Redesigning an antibody Fv against a rhodanese-like protein

The target was a rhodanese-like domain-containing protein from Hymenobacter.

Target sequence: MVVLDVRTPEEFSTGHLRGAQNLNFRDPNFPSLLAGLDTTKTYVLYCASGNRSGKASVLMQEKGFRKLVNAGAYKDLKAAGVKTE

Starting heavy (HC) and light (LC) chains, each numbered sequentially: VH: DVQLQESGPSLVKPSQTLSLTCSVTGDSVSKYAWSWIRKFPGNRLEYMGYVEISGGAYYNPSLKSRISITRDTSKNQYYLDLNSVTTEDTATYYCANLQNGYWGQGTLVTVSA VL: DIVLTQSPATLSVTPGNSVSLSCRASQSVYLVLHWYQQKSHESPRLLIKAAVVRESGIPSRFSGSGSGTDFTLSINSVETEDFGMYFCQQDVGDYSTFGGGTKLEIK

Modelled complex:
């Protein structure tokens, strides 16, 4: 299982879910960066509001990713008690 | 909008094969993973298995010897075959896309002599 | 096999009161746990995804909490339309599993 923070590196550096990997959705190379990921794993995606993680989820489904969960907004996850670092 | 509809027999005799069809509208069956779930009398849900985007299928180990899930992208459908049924297979059967929370209406199948 | 244990099996409540439903996993599922509502003669309806994220169109009186193995669905000020079955579902392993369900009924 992989936790993807699809926010910018600046957003990631100010706080993120514990163990999250940053993969910037706004990077022009984002579709190419997906090619390096194992499509058979489960991915939990989040961003600032849930909009970027929703769009990333659609793109990843189209590229054959097996299991995707759009976990929505970082602030809501943090407020709900999910561990951060 | 993606919609799912189950179809097939409502009554099956013991030892026969239960065969159900899920018809998908609003998007291509080839774009997503699709599941079969059943609800027994007494409200217990059982995940039966799914067909993934590649066309490969994965099954609940308790059913693995009896179950087959396949799809036909030209008809935009996917299917459940459950062999050698008994009265314990009486349930409401649902097709679903769990990633996006889409479910069919469910179809009650009774296994009875 | 990841077993989800829901408690209580039945919960009787007077409308207007609040309730909490428990789901416990036999091993960690991180956030990959979902809550469904199923009313009589209806298909399951996704309420909460990723343990804590309310699905679009779901009333704010529903909320989820927890991660790992211990999860809670809370319904603040239960309304008459909320009676029915509630299921948790995990999707981490090679196949998904459901909890045994909690029946929410009028007291």
């Amino acid at each position: 299982m992989v936790v993807l923070d699809v926010r910018t590196p600046e957003e990631f550096s100010t706080g993120h879910l514990r163990g999250a990997q940053n993969l910037n959705f706004r990077d022009p190379n984002f579709p190419s960066l997906l090619a390096g990921l194992d499509t058979t794993k489960t991915y939990v995606l989040y961003c600032a509001s849930g909009n970027r993680s929703g769009k990333a989820s659609v793109l990843m489904q189209e590229k054959g990713f097996r299991k995707l969960v759009n976990a929505g907004a970082y602030k809501d996850l943090k407020a709900a008690g999910v561990k951060t670092e | 909008d993606v919609q799912l509809q189950e179809s097939g027999p409502s009554l099956v005799k013991p030892s026969q094969t239960l065969s159900l069809t899920c018809s998908v509208t609003g998007d291509s069956v080839s774009k997503y993973a699709w599941s079969w779930i059943r609800k027994f009398p007494g409200n217990r849900l059982e995940y039966m298995g799914y067909v993934e985007i590649s066309g490969g299928a994965y099954y609940n180990p308790s059913l693995k010897s009896r179950i087959s899930i396949t799809r036909d992208t030209s008809k935009n459908q996917y299917y459940l075959d459950l062999n050698s049924v008994t009265t314990e297979d009486t349930a409401t059967y649902y097709c679903a896309n769990l990633q996006n929370g889409y479910w069919g209406q469910g179809t009650l199948v009774t296994v009875s002599a | 096999d990841i077993v989800l244990t829901q408690s209580p099996a039945t919960l009787s409540v007077t409308p207007g009161n609040s309730v909490s439903l428990s789901c416990r996993a036999s091993q960690s599922v991180y956030l990959v746990l979902h809550w469904y509502q199923q009313k009589s003669h209806e298909s399951p309806r996704l309420l909460i995804k990723a343990a804590v994220v309310r699905e679009s169109g779901i009333p704010s009186r529903f909320s989820g909490s927890g991660s790992g193995t211990d999860f809670t669905l809370s319904i603040n000020s239960v309304e008459t339309e909320d009676f029915g079955m509630y299921f948790c579902q995990q999707d981490v392993g090679d196949y998904s599993t459901f909890g045994g369900g909690t029946k929410l009924e009028i007291k």

Every structure and outcome here reflects a computer's prediction of the interface, and none was measured at the bench.

Round one combined HC Y32R + LC D91N, and predicted affinity rose. HC Tyr32 had rested against the target's Gln61, whereas arginine, with its long reach and several donor groups, hydrogen bonded to it. LC Asp91 had formed a salt bridge with the target's Lys67. The neutral asparagine gave that up, but stayed against the lysine and made a backbone hydrogen bond with the target's Thr42. Nearby, HC Glu52 gained a salt bridge to the target's Arg66, and LC Tyr30 and Val32 reached the target's Val44 and Val69. Neither edit could be credited alone, and the pair became the reference, the design to beat.

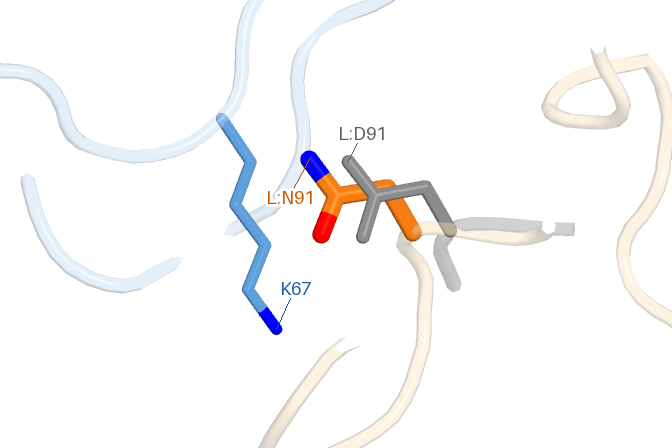
LC D91N beside the target's Lys67, with the old side chain in gray, the new one in orange and the target in blue. Each close-up shows one of several predicted models, with close polar atoms joined by dashes; some don't hold up in repeat predictions, and the text doesn't count them.

In round two, HC Q99N raised predicted affinity. This position in the third HC loop had held a glutamine lying against the target's Gln61 and Leu68. Asparagine carries the same amide on a side chain one carbon shorter, and it hydrogen bonded to the target's backbone at Arg66 and Leu68. The shorter reach probably placed the polar group where that backbone could use it. The edit was kept.

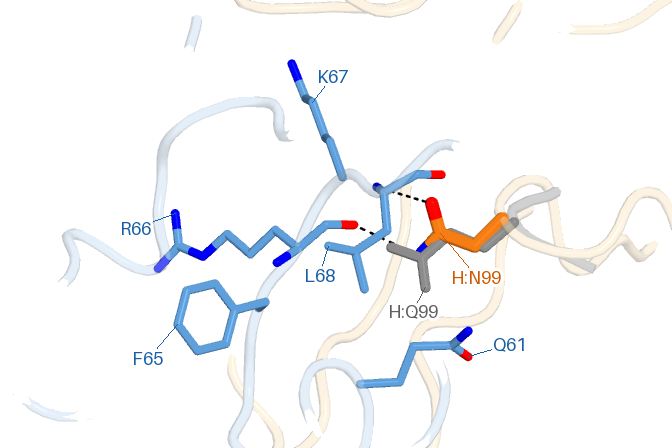
HC Q99N with the target's Gln61 and Phe65 through Leu68.

Round three tried HC A33L, and predicted affinity went up. Alanine, in the first HC loop, had made no lasting contact, but leucine reached the target's Arg66. Arginine has a hydrocarbon stretch beneath its charged tip, so it can offer a good surface to a nonpolar neighbor. That packing probably explained the gain, along with a new backbone hydrogen bond between LC Val92 and the target's Lys67, even though HC Glu52 lost its salt bridge. The leucine joined the reference.

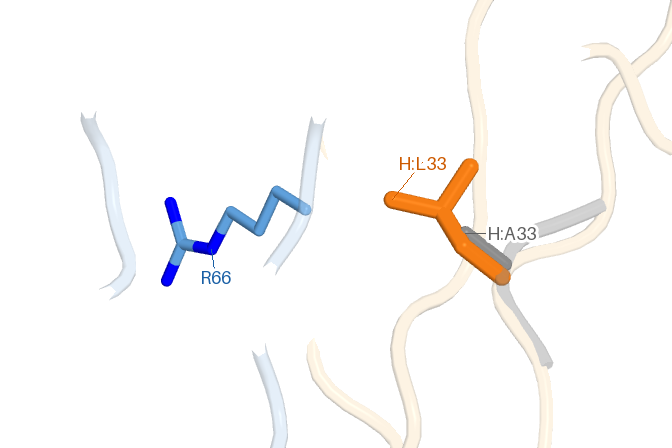
HC A33L next to the target's Arg66.

With HC I53V + LC V92L + LC Y95P in round four, predicted affinity rose. HC Val53 sat against the target's Gly64 just as isoleucine had. LC Leu92 kept valine's contact with the target's Met1 and added Thr42, though the backbone bond to Lys67 went. Neither tyrosine nor proline at LC 95 held on to the target. Elsewhere, HC Glu52 recovered its salt bridge to the target's Arg66, LC Asp94 formed one with Lys67, and HC Arg32 bonded to the backbone of Val58, while HC Tyr50 and Tyr58 lost contacts with Arg66. The loops may have settled into better charge pairing, but no single edit could claim that. All three were carried forward.

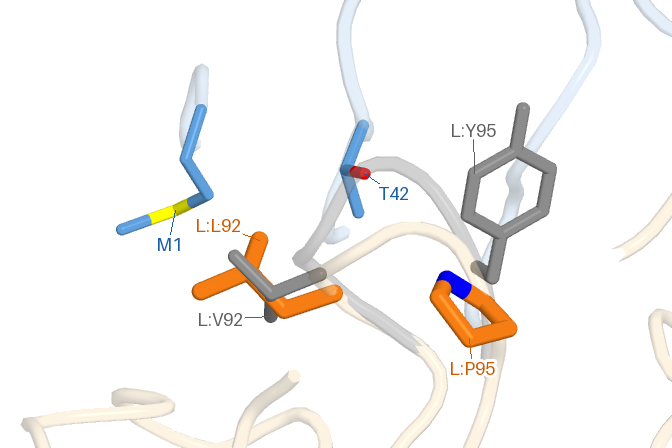
LC V92L + LC Y95P with the target's Met1 and Thr42.

Round five, LC A50V, left predicted affinity about level. Alanine in the second LC loop had touched the target's Ala71, and valine extended this to Val44 and Val69. However, LC Tyr30 lost the target's Val3 and Val44, so the extra bulk seemed to trade one nonpolar contact for another. The reference kept its alanine.

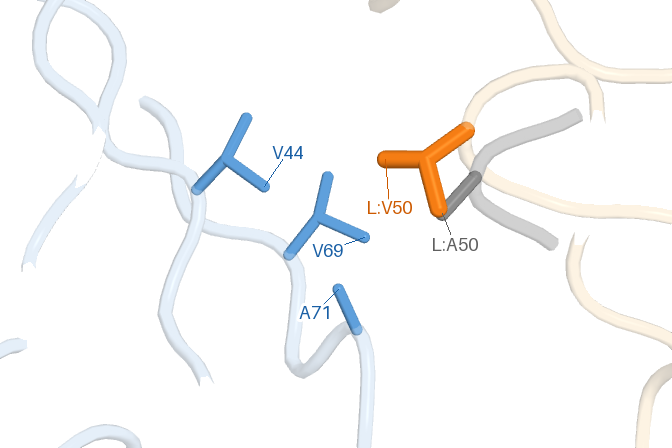
LC A50V among the target's Val44, Val69 and Ala71.

Predicted affinity hardly moved in round six, with HC N97Q + LC G93R. HC Asn97 had only grazed the target's Gln61, and glutamine found no regular partner. LC Gly93 had made a backbone hydrogen bond with the target's Lys67, which vanished with arginine, a poor match in charge for that lysine. A new backbone bond between LC Leu92 and the target's Thr42 may have compensated. Neither edit was adopted.

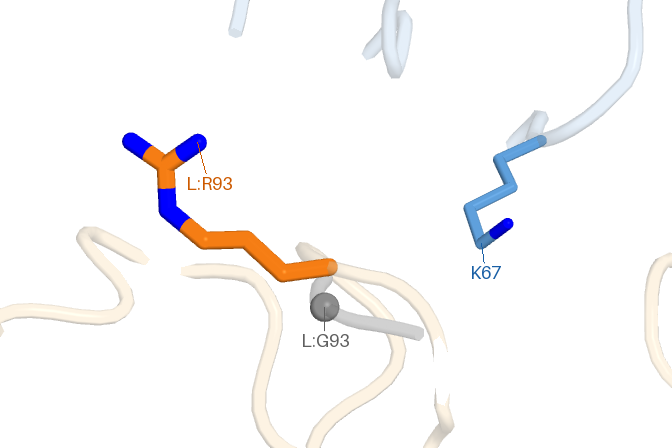
LC G93R near the target's Lys67.

HC N99S, in round seven, made little difference to predicted affinity. Serine lost asparagine's bond to the target's Arg66 backbone, but still bonded to the Leu68 backbone and nestled against that residue. Taken with the earlier glutamine, this suggested that a short polar side chain able to bond at the target's Leu68 was what mattered. Asparagine stayed.

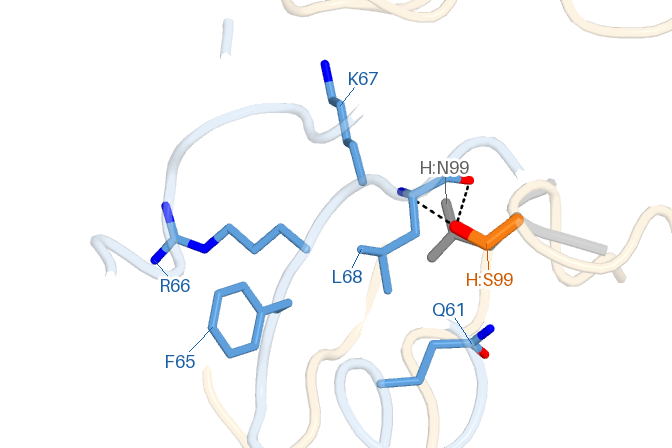
HC N99S with the target's Gln61 and Phe65 through Leu68.

Round eight paired HC R32K + LC Y30F, and predicted affinity held steady. Lysine remained against the target's Gln61 without arginine's bond to the Val58 backbone. Phenylalanine kept tyrosine's contacts with the target's Met1, Val3 and Val44 and added Val82, so this nonpolar patch appeared to have little need of the hydroxyl. A small loss and a small gain may have canceled, and the reference stood.

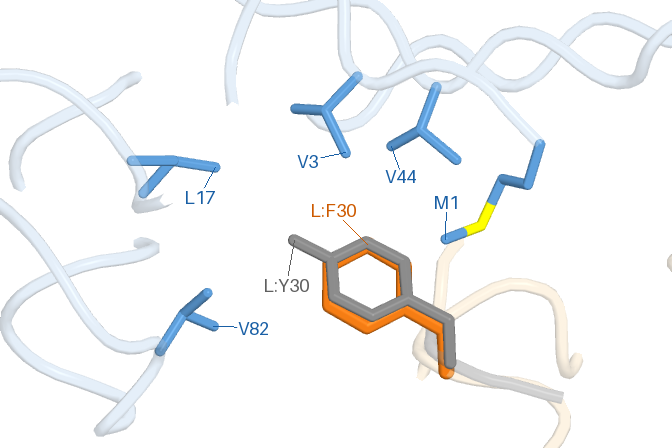
LC Y30F with the target's Met1, Val3, Leu17, Val44 and Val82.

For LC V52L in round nine, predicted affinity was essentially unchanged. Valine and leucine both leaned on the target's Ala80, in a helix, and the added carbon found no new partner. Either medium-sized aliphatic residue seemed adequate, and valine was retained.

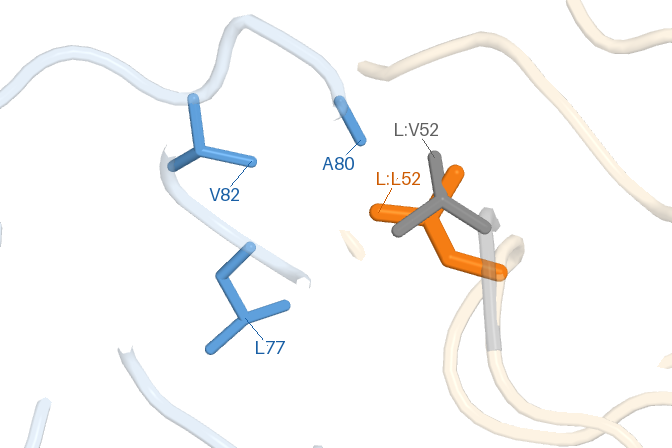
LC V52L near the target's Leu77, Ala80 and Val82.

In round ten, HC L33S lowered predicted affinity. Leucine's contact with the target's Arg66 disappeared, and the small polar serine put nothing in its place. Alanine had also failed to reach, so both comparisons pointed to the value of a nonpolar side chain long enough to meet that arginine. Leucine remained in the reference.

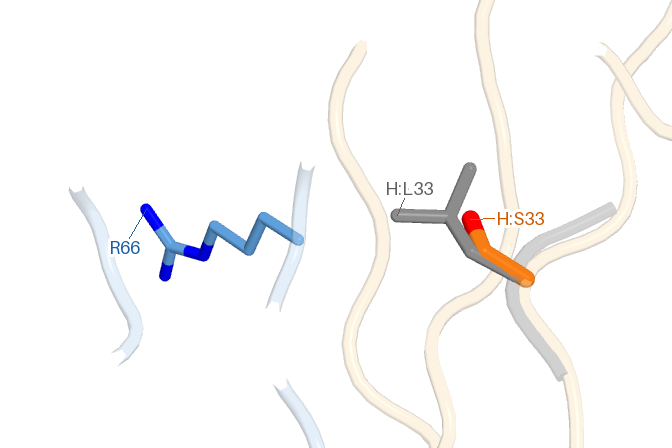
HC L33S next to the target's Arg66.

Round eleven brought LC L31P + LC V52A, and predicted affinity fell. Leucine had touched the target's Val82, while proline touched Met1 instead, and alanine no longer reached the target's Ala80 as valine had. The neighboring LC Tyr30 also came away from the target's Met1, Val3 and Val44, perhaps because proline constrained the loop. Thinner coverage of this nonpolar surface was a plausible cause, though the two edits could not be separated. Both were dropped.

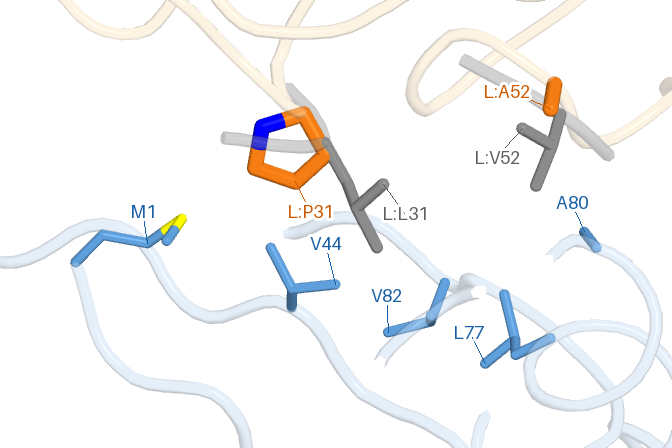
LC L31P + LC V52A with the target's Met1, Val44, Leu77, Ala80 and Val82.

Predicted affinity fell sharply in round twelve, with LC A50I + LC V52W + LC D94S. Isoleucine spread from the target's Ala71 to Val44 and Val69. Tryptophan left the target's Ala80 for Val82, which LC Leu31 stopped touching, and serine replaced the salt bridge to the target's Lys67 with a hydrogen bond. LC Tyr30 lost the target's Val3 and Val44, but that had also happened with LC A50V at no evident cost. Crowding by two larger side chains and the missing charge pair were both possible explanations. None of these edits was kept.

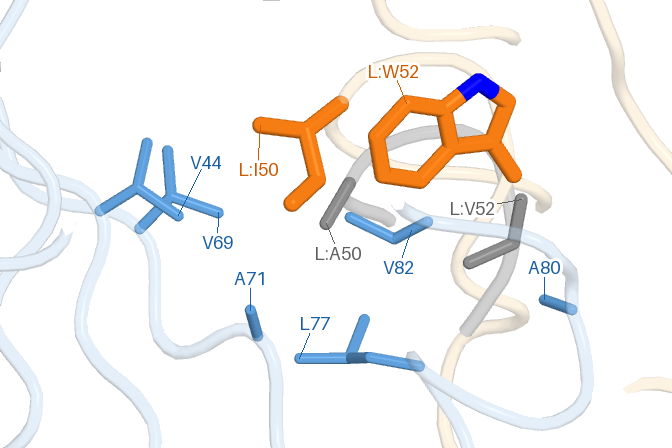
LC A50I + LC V52W with the target's Val44, Val69, Ala71, Leu77, Ala80 and Val82.

Round thirteen tested LC D94E, and predicted affinity stayed much the same. Glutamate preserved aspartate's salt bridge to the target's Lys67 and also lay against the lysine. With the charge intact, the extra length apparently mattered little, and aspartate stayed.

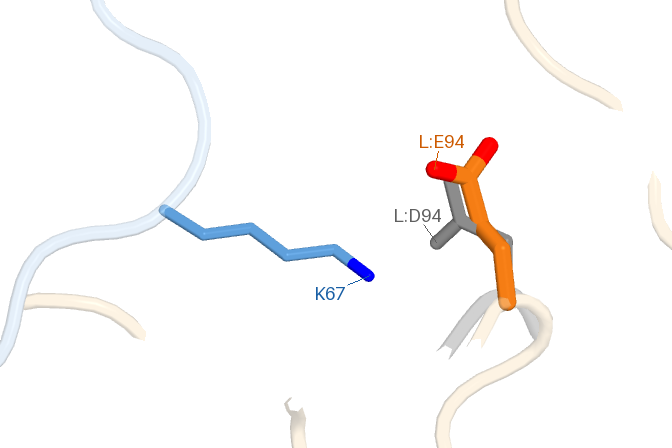
LC D94E beside the target's Lys67.

HC R32Q + LC Y30D, in round fourteen, produced no clear shift in predicted affinity. Glutamine lost the bond to the target's Val58 backbone and only brushed Gln61. Aspartate kept the target's Met1 but not Val3 or Val44. LC Leu31, Ala50 and Leu92 each lost a contact too, while LC Val32 and Lys49 picked up the target's Met1 and Val69. The contacts did not explain why so many losses were tolerated, which cautioned against calling any of them essential. The reference was unchanged.

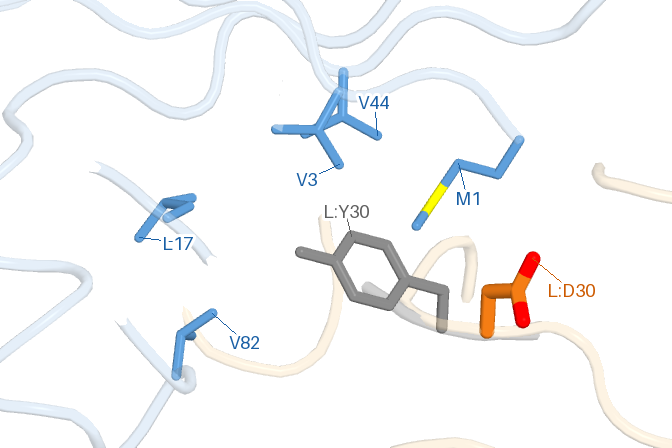
LC Y30D with the target's Met1, Val3, Leu17, Val44 and Val82.

In round fifteen, HC E52Y + LC L92F sent predicted affinity down. Tyrosine hydrogen bonded to the target's Arg66 and lay against it, but could not supply glutamate's salt bridge. Phenylalanine kept leucine's contacts with the target's Met1 and Thr42 and added a backbone bond with Thr42, while LC Tyr30 lost the target's Val3 and Val44. The lost charge pair or the bulk of the rings may have been responsible, and both edits were set aside.

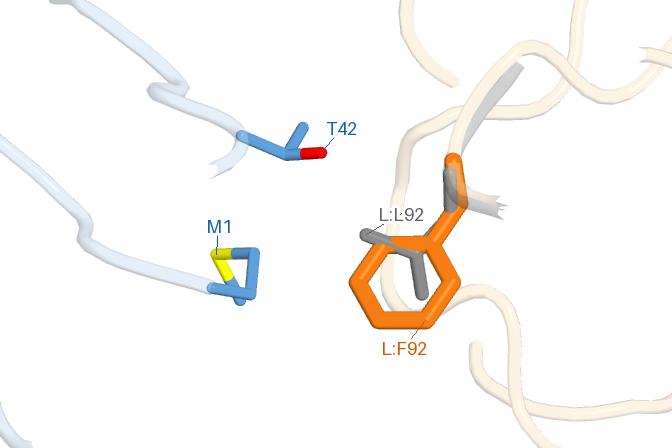
LC L92F with the target's Met1 and Thr42.

The best design overall was therefore the reference from round four, carrying HC Y32R + A33L + I53V + Q99N and LC D91N + V92L + Y95P. Its predicted affinity was far above that of the starting design, and its interface was modelled with confidence.

Final sequences: VH: DVQLQESGPSLVKPSQTLSLTCSVTGDSVSKRLWSWIRKFPGNRLEYMGYVEVSGGAYYNPSLKSRISITRDTSKNQYYLDLNSVTTEDTATYYCANLNNGYWGQGTLVTVSA VL: DIVLTQSPATLSVTPGNSVSLSCRASQSVYLVLHWYQQKSHESPRLLIKAAVVRESGIPSRFSGSGSGTDFTLSINSVETEDFGMYFCQQNLGDPSTFGGGTKLEIK

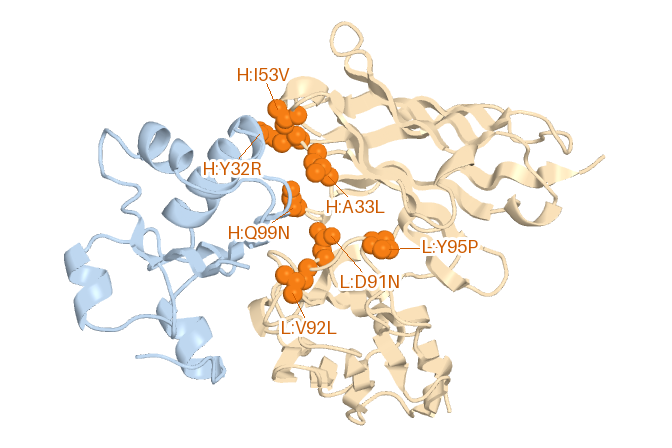
The final complex, with the target in pale blue, the binder in pale orange and side chains that differ from the start as orange spheres.

So what did this target want? The predictions favored close attention to its stretch from Arg66 to Leu68. The clearest evidence, from single edits, supported leucine at HC 33 against the target's Arg66 and a short polar residue, asparagine or serine, at HC 99 to bond with the target's backbone. The best design also placed an acid at HC 52 for the target's Arg66 and another at LC 94 for Lys67, where aspartate and glutamate served equally. Those charge pairs were less firmly established, since they were only edited away alongside other changes.

Over the target's nonpolar surface, including Met1, Val3, Val44, Val69, Ala71, Ala80 and Val82, the predictions favored moderate size: leucine at LC 31 and 92, alanine or valine at LC 50, and valine or leucine at LC 52. HC 32 and LC 30 appeared more forgiving. The predictions argued against a tiny residue at HC 33 or glutamine at HC 99 and, more tentatively, against proline at LC 31, alanine at LC 52, removing the acids at HC 52 and LC 94, or crowding LC 52 and 92 with aromatic rings.